An antibody Fv against a YjcQ family protein

The surface covered by this antibody was a largely helical face of a YjcQ family protein from Bacillota, together with some neighboring loops. It mixed aromatic side chains with many charged ones. All the structures were computer models, and every binding outcome was a prediction drawn from them, never a measurement.

The target sequence was: MAKNDYYTVVYYVLSYLYECLKAGQKPKREILDLSTYPEKISDEYLIYIYKNLTNDKYLDGITFVSLPRLGIDKNLEYFKNYEDAVITPKGIEFLQENSLMRKAYDIVKDFKPW

The starting Fv was: VH: QVQLQESGPGLVKPSETLSLTCTVSGGSVSYNFQDWGWIRQPPGKGLEWIGSIHVFGFTKYNPSLKSRVTISVDTSKNQFSLKMNSMTAADTAVYYCARVDYGRRRRGSSGRASYFDYWGQGTLVTVSS VL: QSALTQPPSVSGAPGQRVAISCTGSSANIGAGNAVHWYQQLPRTAPKLLIYGNDKRPSGVPDRFSGSQSGTSASLVITGLQPEDEADYFCQSWDDSLDADVFGTGTKVTVL

Here is the predicted structure of the unmutated complex.
Amino acid sequence: MAKNDYYTVVYYVLSYLYECLKAGQKPKREILDLSTYPEKISDEYLIYIYKNLTNDKYLDGITFVSLPRLGIDKNLEYFKNYEDAVITPKGIEFLQENSLMRKAYDIVKDFKPW
Amino acid sequence: QVQLQESGPGLVKPSETLSLTCTVSGGSVSYNFQDWGWIRQPPGKGLEWIGSIHVFGFTKYNPSLKSRVTISVDTSKNQFSLKMNSMTAADTAVYYCARVDYGRRRRGSSGRASYFDYWGQGTLVTVSS
Amino acid sequence: QSALTQPPSVSGAPGQRVAISCTGSSANIGAGNAVHWYQQLPRTAPKLLIYGNDKRPSGVPDRFSGSQSGTSASLVITGLQPEDEADYFCQSWDDSLDADVFGTGTKVTVL
């Protein structure tokens, strides 16, 4: 299992949000946009990850934006309000019950950003 | 300051099970990005890592001991525990609990960086008939 | 055999410099796994002295320094003091053993 695998990145994001929730602290954008992540994650992959986390109801509080661009066929896509992100009870259950989360933790535990 | 304290019997008979508990104060076993570990030291000898546990129940054991070792965590008491089956005289040692922390690795680097930043005072366990 | 080997003892007079080697392999230090150092005073628990090859925790004097090169690491004590008389252990993860391993230990004697 690699550092850039979907479930490895999911563990990193959800476990951070869980710490923020328990501590009563707002999450930091630079952690959630993966600026501190051990490998570079493309903007397209980052959007894919957050779309799935939202659709699977593992997190709430962030807003997907898709805007037309003048003279460009592709929309500008991004998420905003990262400081409002919160892990859901479904996300907490996933962190603790999924066997891939043990492997994910073992990969990223040496690269904690906080 | 985080403090760790081992408790349990100092004498164990051969073939029986060792059971030790580490009580954590000034910190929490519930923090997601630290582990809790057990290390032992036979008298006059070096240190041997036994294993570590994360609050979600993710364990890692020294493969040389894995078949006899169980580590558990009790968040309600802020404690973690060691059980070691089939004790022999070779298992006589000072047993330490410790907090496991991790260094921040640079992007693009590899390798493990786990270290033991706070230790209990240790408890001597003698295995004797 | 031990995955991390240290000299059994080193000695120096007060104010002198001593160095303690930690010799590993491609499975541990040579794999890029960080080296950490512990001081164990007589009849006490080990205490973290250096982590991440060269970083000092708060409260550790700057006369203690660590370094790593290739498959080996070194702890250097400058301005040696009588209270530095202790056992010193290196530690790293070993990829082959799938375990944290400690060095064989070095007794520092202050003459």

Numbering ran sequentially along each chain. I mark antibody residues as heavy or light, and all others belong to the target. At the start, heavy CDR-H1 lay against Glu19 and Lys22, CDR-H2 against the patch around Tyr105, and the long CDR-H3 along the stretch from Asp106 to Pro113.

The first candidate was heavy Asp35Asn/Gly111Ser, and its predicted affinity was compromised. In CDR-H1, heavy Asp35 had hydrogen-bonded to Tyr105 and formed a salt bridge with Lys109, while heavy Gly111 in CDR-H3 only grazed the target. The variant could not be placed reliably. Losing the charge was a plausible cause, though the serine may have contributed.

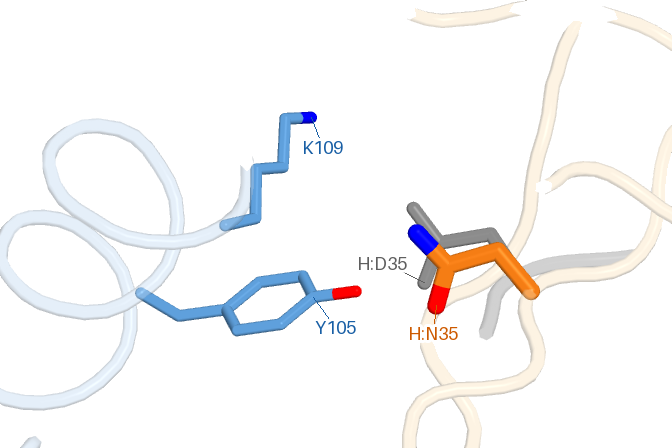
Heavy Asp35Asn is overlaid on the earlier pose, with the old side chain gray, the new one orange, and target Tyr105 and Lys109 blue. The close-ups each come from a single predicted structure, whose polar contacts are dashed; some don't hold up in repeat predictions, and the text doesn't count them.

Next came heavy Phe58Tyr/Ser109Arg, which outperformed the running best in modeled binding. In CDR-H2, the tyrosine kept the phenylalanine's packing against Met101, Arg102 and Tyr105, and its added hydroxyl suited a new hydrogen bond to the Leu95 backbone. Heavy Arg109 in CDR-H3 found no stable partner. Contacts shifted elsewhere too, so neither mutation could take sole credit. Both were carried forward.

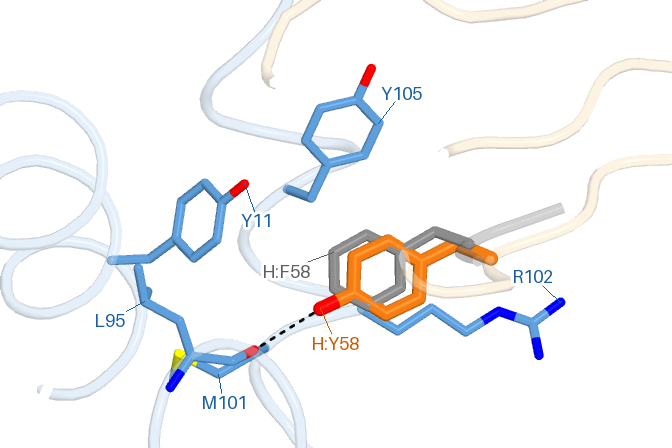
Heavy Phe58Tyr is shown with target Leu95, Met101, Arg102 and Tyr105.

Heavy Asp35Asn/Tyr58Leu likely disfavored complex formation, and strongly. It removed both the charge facing Lys109 and the ring beside Arg102 and Tyr105. No dependable pose emerged, and either loss could have been responsible.

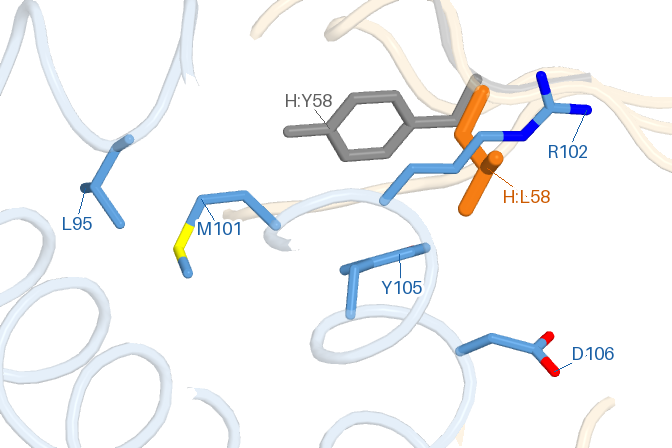
Heavy Tyr58Leu is overlaid on the earlier pose near target Met101, Arg102 and Tyr105.

Next to the running best, heavy Asp35Thr/Arg112Ile was predicted to bind far worse. Heavy Arg112 in CDR-H3 had formed salt bridges with Asp106 and Asp110, which isoleucine cannot do, and threonine could not supply the charge for Lys109. The pose became uncertain, consistent with a need for complementary charges along this helix.

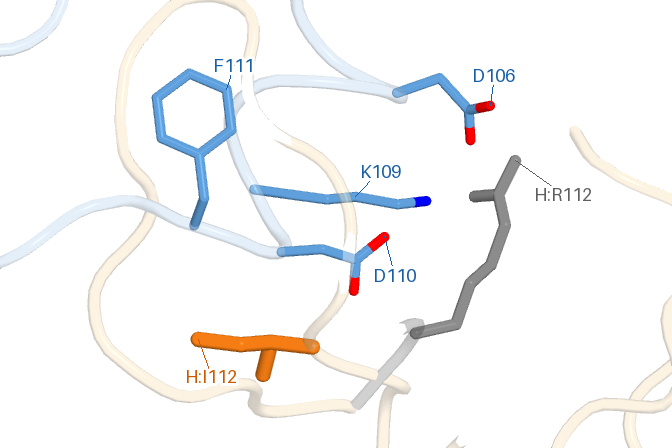
Heavy Arg112Ile is overlaid on the earlier pose near target Asp106, Lys109 and Asp110.

Applied to this binder, heavy Phe56Pro/Tyr58Trp was predicted to be highly detrimental. Heavy Phe56 had rested against Leu95 and Gln96. Proline removed that aromatic ring and may have strained CDR-H2, while tryptophan demanded more room than tyrosine. Without a trustworthy pose, these explanations remained guesses.

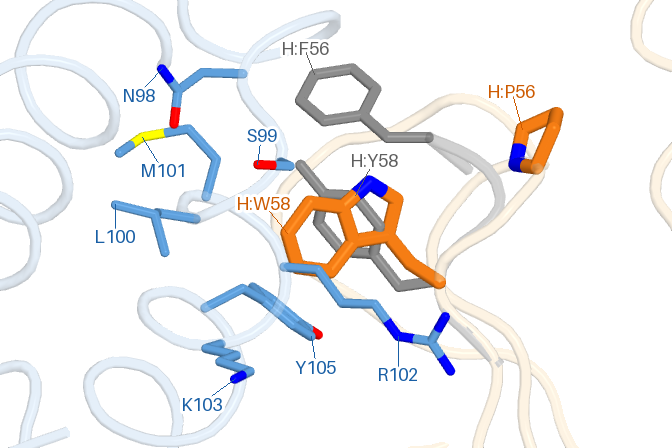
Heavy Phe56Pro/Tyr58Trp is overlaid on the earlier pose near target Met101, Arg102 and Tyr105.

What heavy Gly103Tyr/Arg105Asn did to computed binding was reduce it sharply. Both sat in CDR-H3 and had made backbone hydrogen bonds to Lys112. Heavy Arg105 had also packed against Pro38 and Phe111 and bonded to the Thr36 and Phe111 backbones. The model settled on no clear pose, perhaps because tyrosine crowded the loop or asparagine lacked the reach.

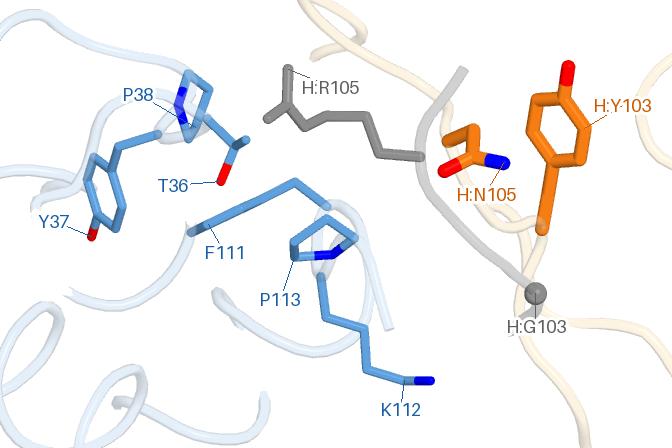
Heavy Gly103Tyr/Arg105Asn is shown with target Thr36, Pro38, Phe111 and Lys112.

With heavy Ser114Gly, predicted affinity improved. This CDR-H3 position only brushed Asp110 before and after, so its own contacts did not explain the gain. Glycine may have let the loop settle more comfortably, and elsewhere heavy Tyr31 regained packing against Glu19. This became the running best.

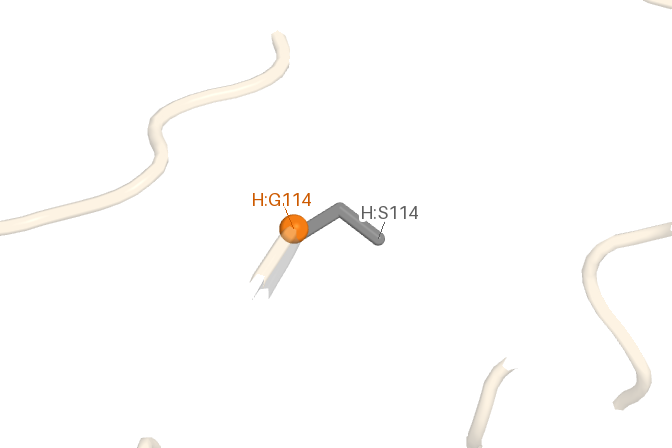
Heavy Ser114Gly is shown, with no target residue close enough to draw.

The binder carrying heavy Tyr31Asn/Arg112Leu underperformed the running best in modeled binding. In CDR-H1, asparagine gave up most of the tyrosine's contact with Glu19. Leucine lost the arginine's salt bridges to Asp106 and Asp110 and its hydrogen bond to the Asp106 backbone. As with isoleucine, a hydrophobic side chain seemed ill suited to this acidic spot.

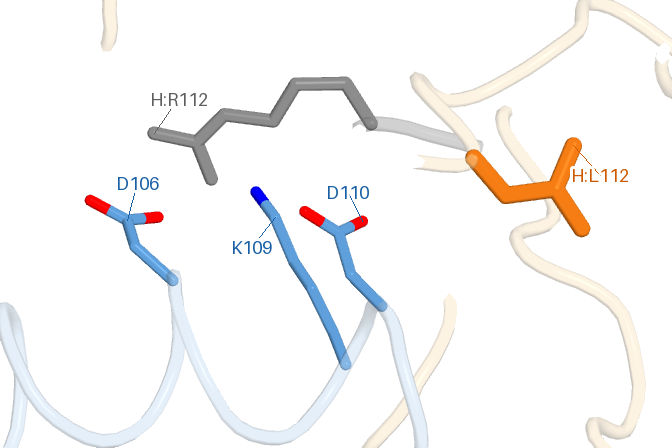
Heavy Arg112Leu is shown with target Asp106, Lys109 and Asp110.

Heavy Arg104Tyr/Arg105Trp likely disfavored complex formation. The tyrosine kept contact with Pro113, exchanging Trp114 for Lys112. The tryptophan merely skimmed Asp110 and Phe111, losing the arginine's packing and its hydrogen bonds to the target backbone. Aromatic bulk apparently could not stand in for a long, flexible hydrogen-bond donor.

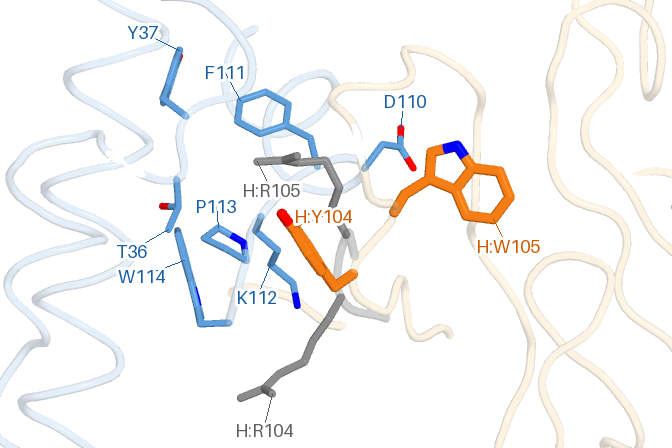
Heavy Arg104Tyr/Arg105Trp is shown with target Phe111, Lys112, Pro113 and Trp114.

Compared with the running best, heavy Tyr31Asn/Tyr102Lys was expected to bind much worse. Heavy Tyr102 in CDR-H3 had lain against Lys109 and hydrogen-bonded to it, so the mutation would have put like charges together. The ring against Glu19 was also gone. No reliable pose was found, leaving repulsion as an inference.

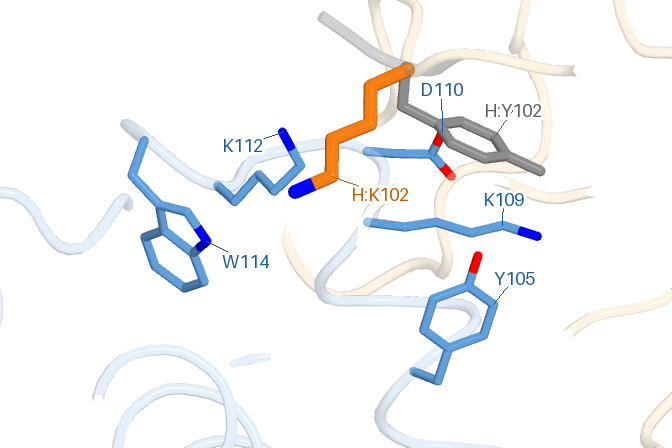
Heavy Tyr102Lys is overlaid on the earlier pose near target Tyr105, Lys109 and Lys112.

Light Pro57Ala was predicted to be roughly neutral for binding. Neither proline nor alanine at this CDR-L2 position held a contact with the target, which fitted the outcome. The mutation was not kept.

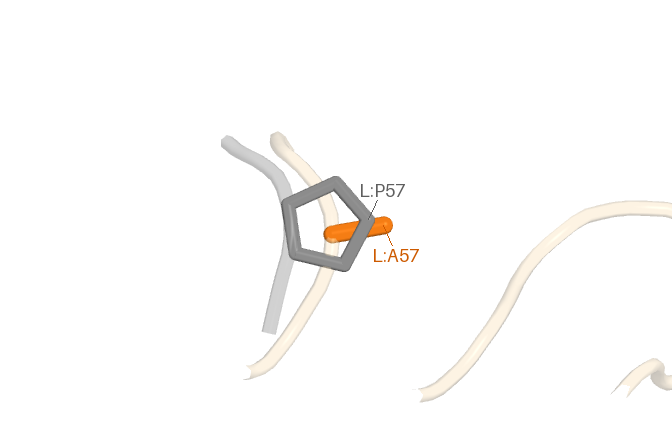
Light Pro57Ala is shown, with no target residue near enough to draw.

What heavy Asn32Leu/Ser110Tyr did to computed binding was improve it greatly. In CDR-H1, leucine traded a hydrogen bond to Tyr11 for packing against Ser15, Tyr18 and Glu19, plus a backbone hydrogen bond to Glu19. In CDR-H3, where serine had hardly reached Lys3, tyrosine packed against Lys3 and Pro38 and bonded to the Pro38 backbone. Each seemed to cover underused surface, though their shares could not be separated. Both joined the running best.

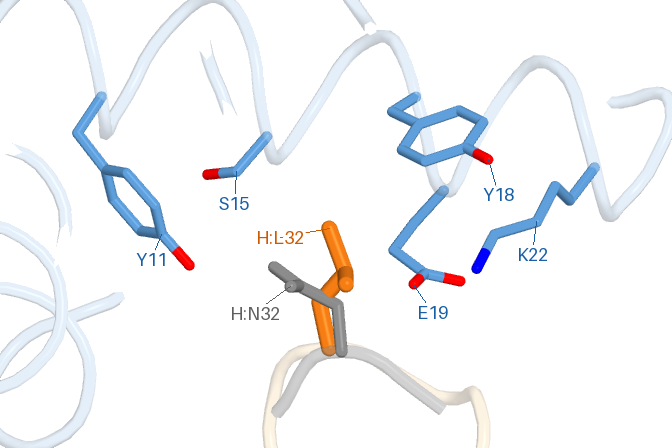
Heavy Asn32Leu is shown with target Tyr11, Ser15, Tyr18 and Glu19.

For heavy Ser30Glu/Arg105Tyr, predicted affinity was severely compromised. The glutamate in CDR-H1 kept the backbone hydrogen bond to Lys22 but gained no salt bridge. The tyrosine retained contact with Phe111 and Lys112 but lost the arginine's bond to the Asp110 backbone. It also packed against Pro38, while heavy Tyr110 stopped doing so, suggesting competition. These modest changes did not fully explain so large a drop.

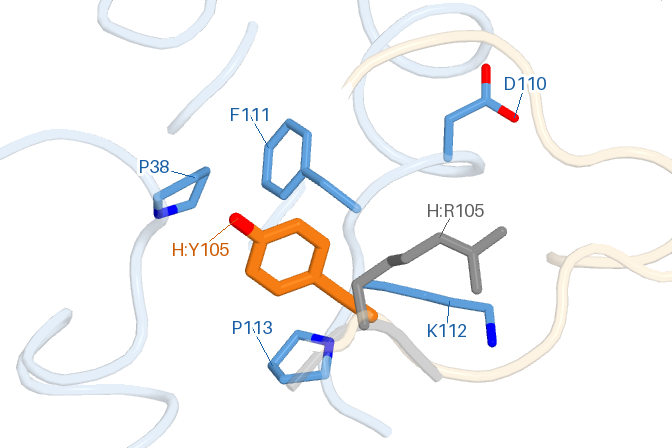
Heavy Arg105Tyr is shown with target Pro38, Asp110, Phe111 and Lys112.

With heavy Tyr58His alone, the binder fell far below the running best in modeled binding. The tyrosine had packed against Arg102 and Tyr105, whereas histidine reached only Arg102, and neighboring heavy Thr59 lost its backbone hydrogen bond to that arginine. The smaller, more polar ring probably filled the patch poorly. Together with the leucine and tryptophan candidates, this suggested a preference for a six-membered aromatic ring.

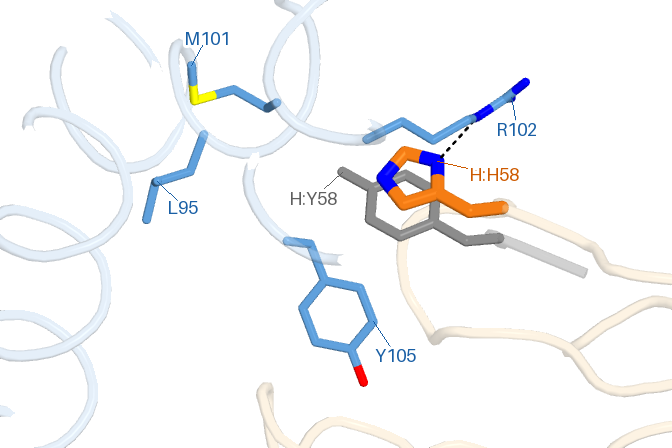
Heavy Tyr58His is shown with target Met101, Arg102 and Tyr105.

Heavy Tyr110Leu/Gly114Thr likely disfavored complex formation by a wide margin. Leucine kept none of the tyrosine's contacts with Lys3 and Pro38, and threonine held no lasting contact either. The salt bridges from heavy Asp35 to Lys109 and from heavy Lys60 to Asp106 also disappeared. The lost ring, a stiffer loop, or both could have been the cause.

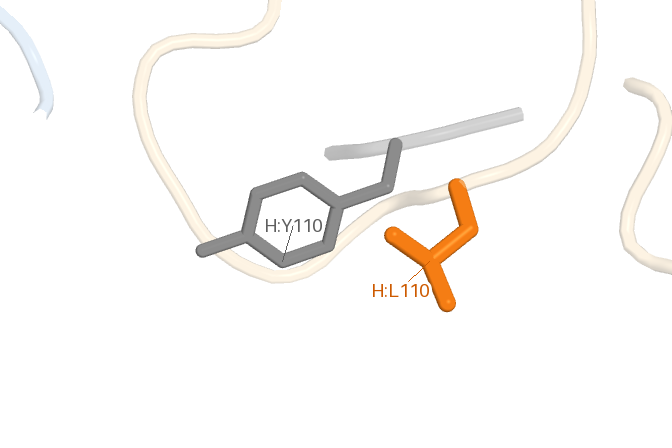
Heavy Tyr110Leu is shown with the old binder overlaid on the new pose and no target residue close enough to draw.

The best design overall therefore carried heavy Asn32Leu/Phe58Tyr/Ser109Arg/Ser110Tyr/Ser114Gly. It was predicted to bind far better than the start, with a confidently modeled interface.

Its sequence was: VH: QVQLQESGPGLVKPSETLSLTCTVSGGSVSYLFQDWGWIRQPPGKGLEWIGSIHVFGYTKYNPSLKSRVTISVDTSKNQFSLKMNSMTAADTAVYYCARVDYGRRRRGRYGRAGYFDYWGQGTLVTVSS VL: QSALTQPPSVSGAPGQRVAISCTGSSANIGAGNAVHWYQQLPRTAPKLLIYGNDKRPSGVPDRFSGSQSGTSASLVITGLQPEDEADYFCQSWDDSLDADVFGTGTKVTVL

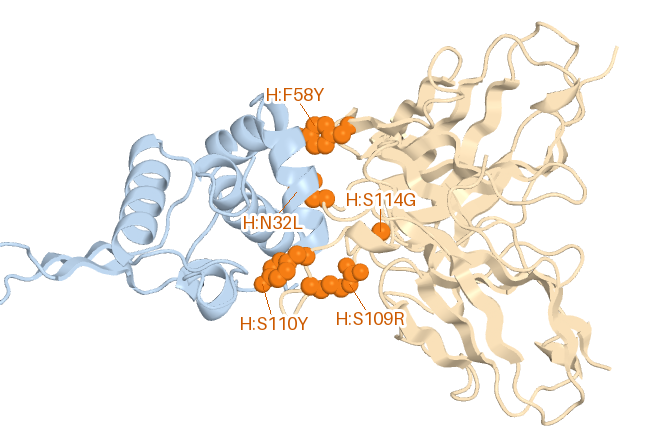
The final complex is shown with the target pale blue, the binder pale orange, and side chains differing from the start as orange spheres.

So what did this target want? The predictions favored a heavy-chain interface with matched charges at its center: heavy Asp35 facing Lys109, and heavy Arg112 facing Asp106 and Asp110. Around these they favored aromatic rings, with heavy Phe56 on Leu95 and Gln96, heavy Tyr58 on Arg102 and Tyr105, and heavy Tyr102 on Lys109. At the edges they favored heavy Tyr31 and a hydrophobic heavy Leu32 near Glu19, and heavy Tyr110 on Lys3 and Pro38. CDR-H3 fared best with a long hydrogen-bond donor at heavy Arg105 and glycines at heavy positions 103 and 114.

The predictions argued against neutralizing the central charges, setting a lysine against Lys109, replacing heavy Arg105 with a ring or a short side chain, and shrinking or enlarging the ring at heavy position 58. Only the preferences at heavy positions 58 and 114 were supported by single mutations, so the others remained more tentative.